Interviewer: The target is an ATP-binding protein from Sphingomonas: MNKRESNSGPVNCRLKGRNAVLQAVGAARAFGEAQSLTHDNCARLCIVIEELVANLYEHGGLTDEDRVELSMARAPEGTRVTIVDPGHPFDPRSAIPRGERPEGGGGAGLDIVRSWARICDYSATPEGNRLELLLPDRCP

The starting antibody Fv, numbered sequentially along each chain, is: VH: QVQLQQSGADLVRPGASVKLSCTASGFNFNLFSMHWVKQRPEQGLEWIGRIYPDDGDTKYAPKFQDKATLTADTSSNTAYLQLSSLTSEDTAVYYCGRGTGLDSWGQGTTLTVSS VL: DIVMTQSQKLMSTSVGDRVSITCKASQIVGRHLAWYQQKPGQSPKPLIYLASNRYTGVPDRFTGSGSGTDFTLTINNVQSDDLADYFCLQYLSAVLTFGAGTKLELK

Predicted starting complex, target first:
């Protein structure tokens, strides 16, 4: 009997508290290990997840009191990520690139996300915010 | 569309208890905190506390810890504010609000405490 | 608790004027500052979140500014429909606190 690929299927978790970003990265790393991602692809997933969840605090206005839902699943090209949050709307596709702001600023986190991943959908509705993206596997 | 529909006005006697309700629709009730705010006539807004309906977790302003009890029923998408040992100082309009930054508000419930 | 101070309780203005309403926090709240408009007999209406972002449907003559402890709501080209009470709220702390409000009226 071969190992069942379905046992390492979609992962859903609810992040909360002061360590939500760290929890998200931990979940991404565990997912990557369970899915046997290469070191490089797992590292890219962790970085993308870190930037996306941190963005909710920087631009979505979340605090230690808020809940965030994170989902990860494998797809033919790579890893699909879904984030649902109760914060203020901020579509990462519409962010002005940092080079167009004369007063430089913080890290290049969303630039990295847009460079490495495809943002498939963002909806900022009264029901909450939902972000879906695909992080393609990097092939040697 | 988000709606927070609050229970109607209530007239109660001193010493009694009352339970006000706020029924939510148009969003995932389990994802957002639900807040309660008091406003006495011609006075400012006072935050009472909040509840997360998904696990019942509550936080209260110190002034209201012995006055207010917050509960929620996820099957009916309804948050409740119970006020005990009512006095004339509890006469106010009570609002429910949703989530971070209170981005949606109910219409308010007027509570009058009178003998 | 973080005390939010709106030092101006009442401001008189004229249609077309520019008005600035201030709010000061007793502790740093970063950008976790919201503004609300309330007319008599109505619930508060959200105007601004994260110090400077307008909610959908809020006219662009309403602008929020500031960070840390000092915040300002500016209303350009005041309209008669803008006559109301204005409240700030800090939502960085687990215990939320409001300013006492500023009433805007016509001269």
């Amino acid at each position: 009997m071969n190992k069942r690929e379905s046992n390492s299927g979609p992962v859903n978790c609810r992040l909360k508290g002061r360590n939500a970003v760290l929890q998200a990265v931990g979940a991404a790393r565990a997912f990557g290990e369970a899915q046997s991602l290469t070191h490089d692809n797992c590292a890219r997933l962790c970085i993308v997840i870190e930037e996306l969840v941190a963005n909710l605090y920087e631009h979505g206005g979340l605090t230690d009191e808020d809940r965030v839902e994170l989902s990860m699943a494998r797809a033919p090209e790579g890893t699909r990520v879904t984030i649902v949050d109760p914060g203020h709307p901020f579509d990462p596709r519409s962010a002005i690139p940092r080079g167009e702001r004369p007063e430089g600023g913080g890290g290049a986190g969303l630039d990295i996300v847009r460079s490495w991943a495809r943002i498939c959908d963002y909806s900022a509705t009264p029901e909450g915010n939902r972000l879906e993206l695909l992080l393609p596997d990097r092939c040697p | 569309q988000v709606q927070l529909q609050q229970s109607g006005a209530d007239l109660v006697r001193p010493g009694a208890s009352v339970k006000l309700s706020c029924t939510a629709s148009g969003f995932n009730f389990n994802l957002f905190s639900m807040h309660w705010v008091k406003q006495r006539p011609e006075q400012g807004l006072e935050w009472i506390g909040r509840i997360y309906p998904d696990d019942g977790d509550t936080k209260y302003a110190p002034k209201f810890q012995d006055k207010a009890t917050l509960t929620a029923d996820t099957s009916s998408n309804t948050a409740y504010l119970q006020l005990s040992s009512l006095t004339s100082e509890d006469t106010a309009v009570y609002y429910c609000g949703r989530g971070t930054g209170l981005d949606s508000w109910g219409q308010g419930t007027t509570l009058t405490v009178s003998s | 608790d973080i005390v939010m101070t709106q030092s101006q309780k009442l401001m008189s203005t004229s249609v077309g004027d520019r008005v600035s309403i201030t709010c000061k926090a007793s502790q740093i709240v970063g950008r976790h500052l919201a503004w609300y408009q309330q007319k008599p007999g109505q619930s508060p209406k959200p105007l601004i979140y994260l110090a400077s972002n307008r909610y959908t449907g809020v006219p662009d003559r309403f602008t929020g500014s500031g960070s840390g402890t000092d915040f300002t709501l500016t209303i350009n080209n005041v309209q008669s429909d803008d006559l109301a009470d204005y409240f700030c709220l800090q939502y960085l702390s687990a215990v939320l606190t409001f300013g006492a409000g500023t009433k805007l009226e016509l001269k």

All structures and binding effects here are computed rather than measured, and may be mistaken.

In the first trial, would light-chain Tyr49Phe likely weaken binding? This framework tyrosine rests against target His88.

Designer: Unlikely; the predicted hold stays about the same. Phenylalanine keeps that contact, so the hydroxyl seems dispensable. The starting design remains the reference.

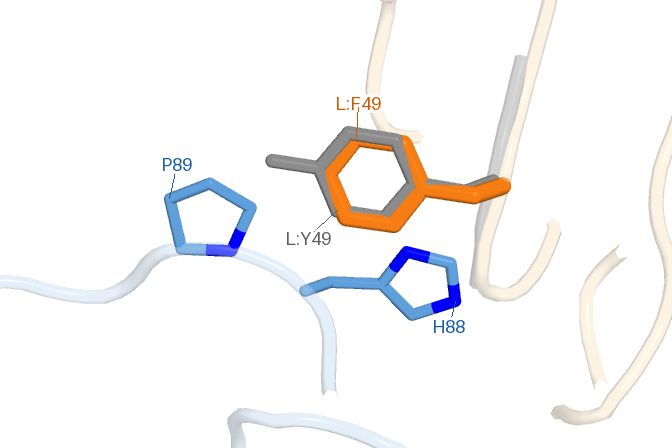
Light-chain Tyr49Phe near target His88 and Pro89, with the old side chain gray, the new one orange and target residues blue. Only one of the repeated predictions is pictured each time, with dashes for its possible hydrogen bonds; some don't hold up in repeat predictions, and the text doesn't count them.

Interviewer: Is heavy-chain Asp57Glu + light-chain Tyr49Phe predicted to improve on the reference? Asp57, in CDR-H2, only grazes target Arg67.

Designer: No, it is roughly equal, so neither stays. Glu57 forms salt bridges with target Lys16 and Arg67, to no evident benefit.

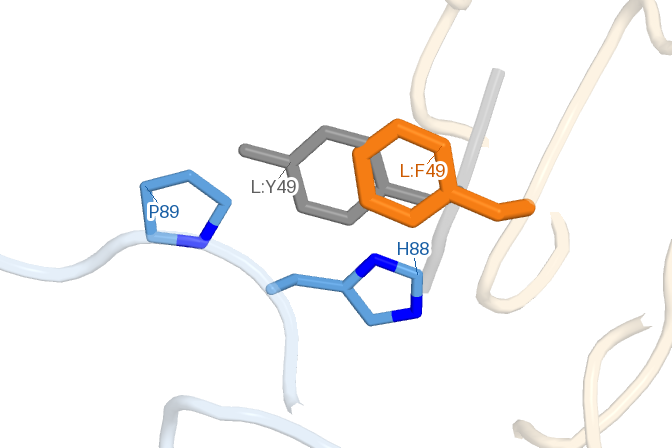
Light-chain Tyr49Phe beside target His88 and Pro89.

Interviewer: Does heavy-chain Gly99Gln improve binding? This CDR-H3 glycine has no lasting contact with the target.

Designer: Yes, predicted binding improves, and this becomes the reference. Glutamine hydrogen-bonds to target Asp66 and lies against Pro86, probably filling space that glycine leaves empty.

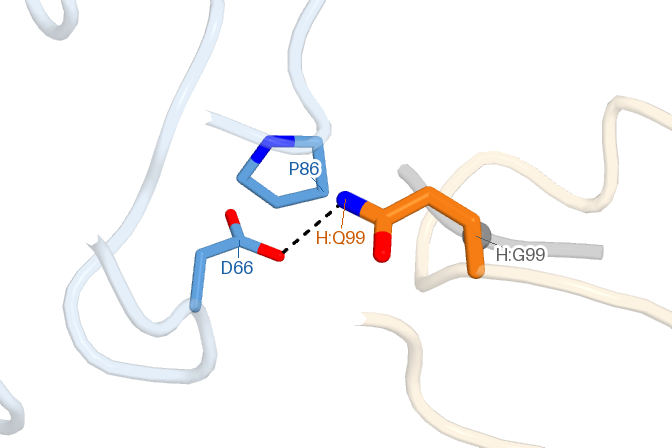
Heavy-chain Gly99Gln with target Asp66 and Pro86.

Interviewer: Is heavy-chain Asn30Phe an improvement? The backbone of this CDR-H1 residue hydrogen-bonds to target Arg14.

Designer: No, it is predicted to be on par and is dropped. The ring merely brushes Arg14, and the lost bond appears to matter little.

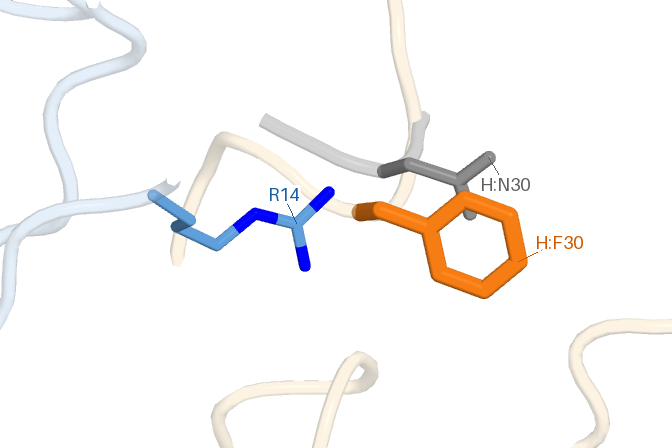
Heavy-chain Asn30Phe near target Arg14.

Interviewer: Would swapping the reference for heavy-chain Asp54Met help? In the reference, this CDR-H2 aspartate forms a salt bridge with target Arg14.

Designer: No, the prediction is a lateral change, so Asp54 stays. Methionine nestles against Arg14, perhaps making up for the lost charge pairing.

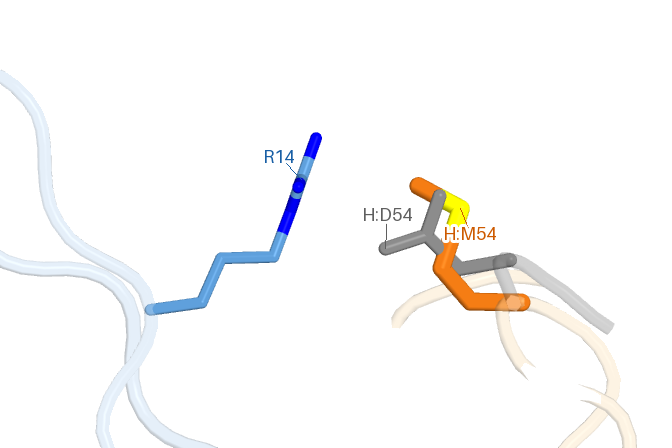
Heavy-chain Asp54Met beside target Arg14.

Interviewer: Would heavy-chain Phe32Tyr compromise the hold? This CDR-H1 ring sits against target Pro86, Glu127 and Gly128.

Designer: Unlikely; the modelled hold is much the same, and the reference stands. Tyrosine retains the Pro86 and Gly128 contacts, suggesting either ring serves.

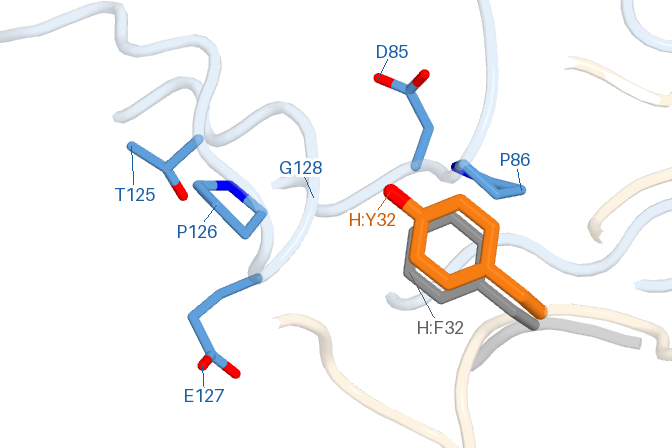
Heavy-chain Phe32Tyr with target Asp85, Pro86 and Thr125 through Gly128.

Interviewer: Is light-chain His32Thr expected to beat the reference? This CDR-L1 histidine hydrogen-bonds to the target's Gly61 backbone and contacts Thr63.

Designer: No, it is a large predicted step backward, and His32 stays. No reliable binding arrangement emerges, so the cause is uncertain; threonine may be too short to reach that loop.

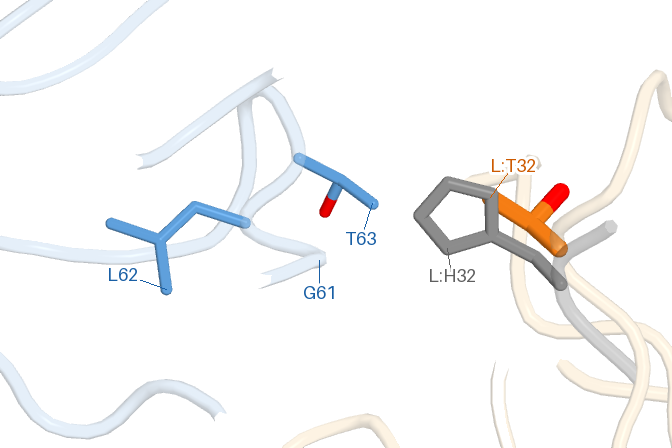
Light-chain His32Thr near target Gly61, Leu62 and Thr63.

Interviewer: Does heavy-chain Phe27Leu + light-chain Leu50Ser bind better? Phe27, in CDR-H1, skims target Pro126 and Glu127, while Leu50, in CDR-L2, leans on Gly61 and His88.

Designer: No, predicted binding is on a par, and neither is kept. Leu27 settles against Pro126 while Ser50 largely loses contact. The effects may cancel, or both may be small.

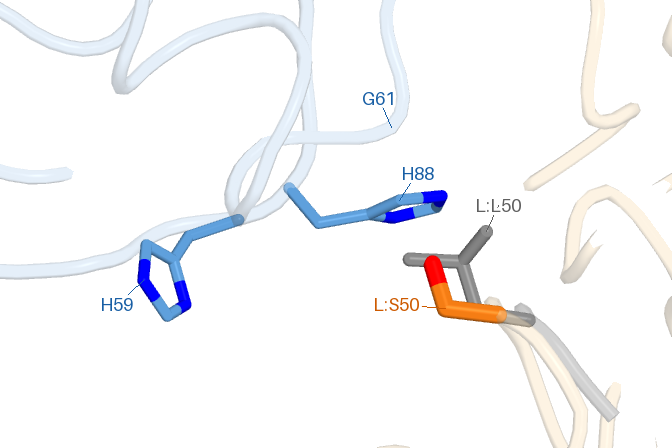
Light-chain Leu50Ser with target His59, Gly61 and His88.

Interviewer: Is heavy-chain Gln99Arg an improvement, given that glutamine engages target Asp66 and Pro86?

Designer: No, it is predicted to be a step backward, so Gln99 stays. Arginine hydrogen-bonds to the target's Pro86 backbone and His88 and contacts Gly87, but gives up Asp66. Heavy-chain Leu31 also loses target Asp85. Arginine may be too long for the space glutamine fits.

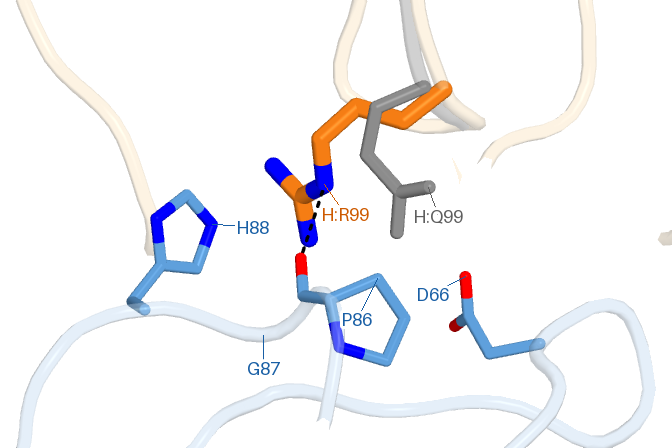
Heavy-chain Gln99Arg with target Asp66, Pro86, Gly87 and His88.

Interviewer: Would replacing the reference with heavy-chain Asp54Glu help? The aspartate still pairs with target Arg14.

Designer: Yes, it is a predicted improvement and the new reference. Glutamate forms salt bridges with both Arg14 and Arg67 of the target. Since methionine only matches aspartate, the gain probably needs length and negative charge together.

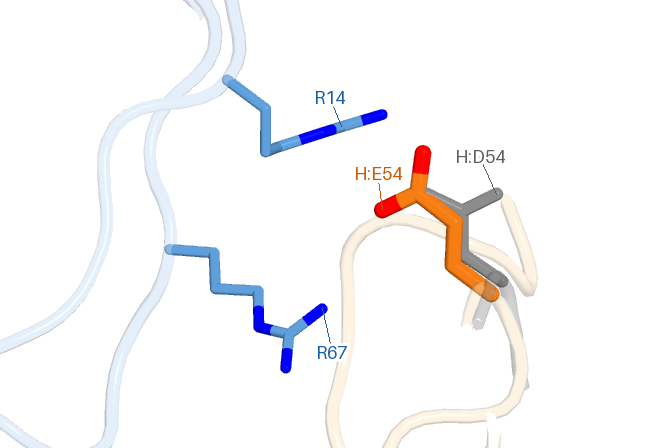
Heavy-chain Asp54Glu with target Arg14 and Arg67.

Interviewer: Would heavy-chain Thr100Arg loosen the hold? This CDR-H3 threonine hydrogen-bonds to target Asp66.

Designer: Unlikely; the computed hold stays about the same, so the reference is unchanged. Arginine forms a salt bridge with target Asp66, hydrogen-bonds to Thr63 and the Gly61 backbone, and lies against Glu65, which heavy-chain Tyr52 no longer packs against. The contacts don't explain the lack of gain.

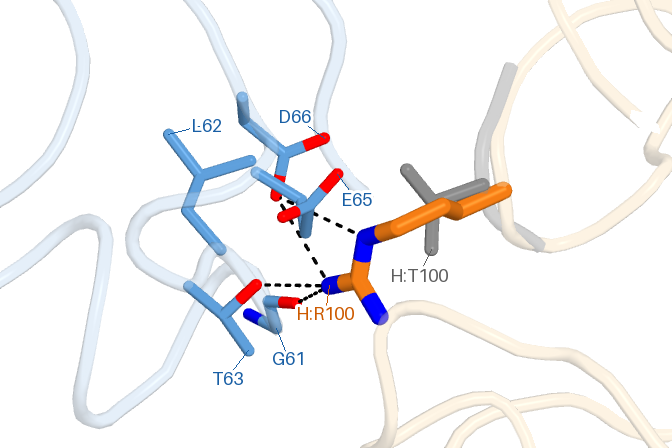
Heavy-chain Thr100Arg with target Gly61, Leu62, Thr63, Glu65 and Asp66.

Interviewer: Is heavy-chain Thr100Arg + light-chain Tyr91Ser predicted to be an improvement? Thr100 bonds to target Asp66, and Tyr91, in CDR-L3, hydrogen-bonds to His88.

Designer: Yes, an improvement, and both enter the reference. Arg100 makes the same contacts as before, while Ser91 gives up target His88 and just grazes Thr63. Light-chain His32 also loses its hydrogen bond to target Gly61. Removing the bulky tyrosine may give arginine room, but without a trial of serine alone, their interdependence is unknown.

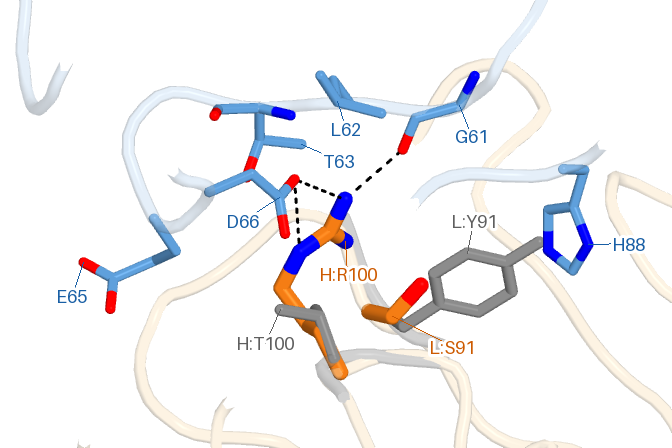
Heavy-chain Thr100Arg + light-chain Tyr91Ser with target Gly61, Leu62, Thr63, Glu65, Asp66 and His88.

Interviewer: Does heavy-chain Asp55Phe improve binding? This CDR-H2 aspartate forms salt bridges with target Lys16 and Arg67.

Designer: No, predicted binding declines sharply, and Asp55 stays. The complex cannot be modelled with confidence. Plausibly, a bulky neutral ring crowds this basic patch and leaves its charges less well paired.

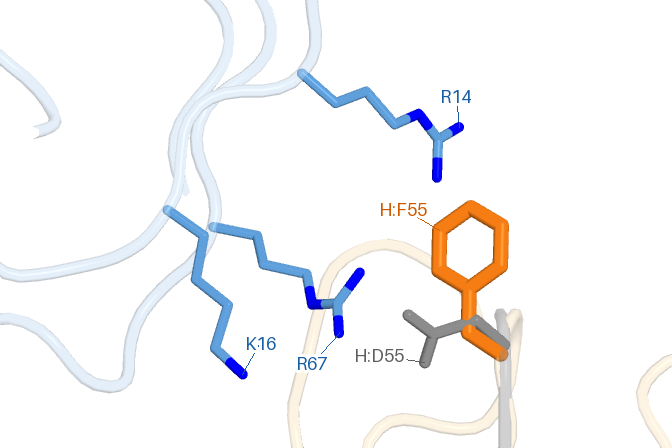
Heavy-chain Asp55Phe near target Arg14, Lys16 and Arg67.

Interviewer: Is heavy-chain Leu31Gln an improvement? This CDR-H1 leucine is tucked against target Arg14, Arg67, Val68, Glu69, Val84 and Asp85.

Designer: No, it is a large predicted step backward and is discarded. Glutamine makes only glancing contact with target Arg14, Glu69, Val84, Pro86 and Glu127. Despite the surrounding charges, this strand surface seems to prefer a hydrophobic group, which can pack against valines and the carbon stems of charged residues.

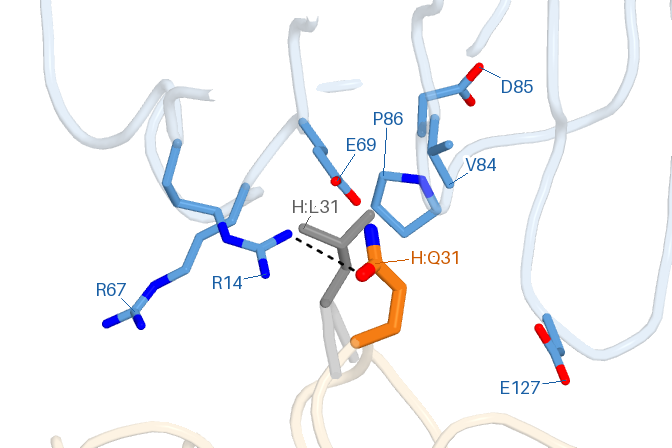
Heavy-chain Leu31Gln with target Arg14, Arg67, Glu69, Val84, Asp85, Pro86 and Glu127.

Interviewer: Which design is best overall?

Designer: The one with heavy-chain Asp54Glu + Gly99Gln + Thr100Arg and light-chain Tyr91Ser. It is predicted to bind far better than the start, with a confidently modelled interface: VH: QVQLQQSGADLVRPGASVKLSCTASGFNFNLFSMHWVKQRPEQGLEWIGRIYPEDGDTKYAPKFQDKATLTADTSSNTAYLQLSSLTSEDTAVYYCGRQRGLDSWGQGTTLTVSS VL: DIVMTQSQKLMSTSVGDRVSITCKASQIVGRHLAWYQQKPGQSPKPLIYLASNRYTGVPDRFTGSGSGTDFTLTINNVQSDDLADYFCLQSLSAVLTFGAGTKLELK

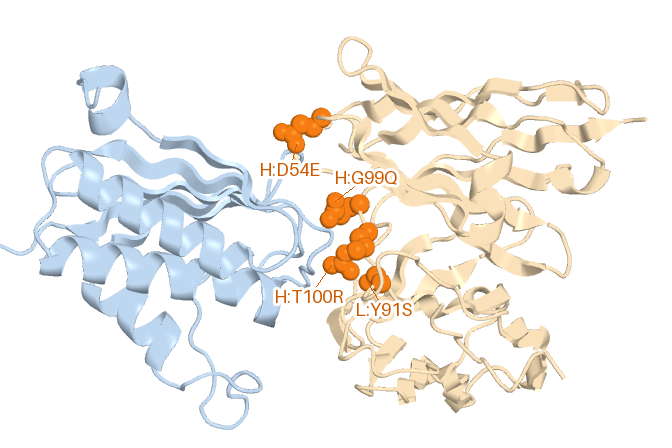
The final complex, with the target pale blue, the binder pale orange and side chains that differ from the start as orange spheres.

Interviewer: What does this target want from a binder?

Designer: The predictions favor acids facing the target's Arg14, Lys16 and Arg67, especially heavy-chain Glu54 and Asp55, with hydrophobic heavy-chain Leu31 on the neighboring strands. At the target's Gly61 to Asp66 loop, they favor heavy-chain Gln99, light-chain His32, and heavy-chain Arg100 together with a small side chain, serine, at light-chain 91. Either phenylalanine or tyrosine suits heavy-chain 32 and light-chain 49.

They argue against polar glutamine at heavy-chain 31, a bulky neutral ring at heavy-chain 55, arginine at heavy-chain 99 and shortening light-chain 32 to threonine. Extra contacts alone do not reliably improve predicted binding.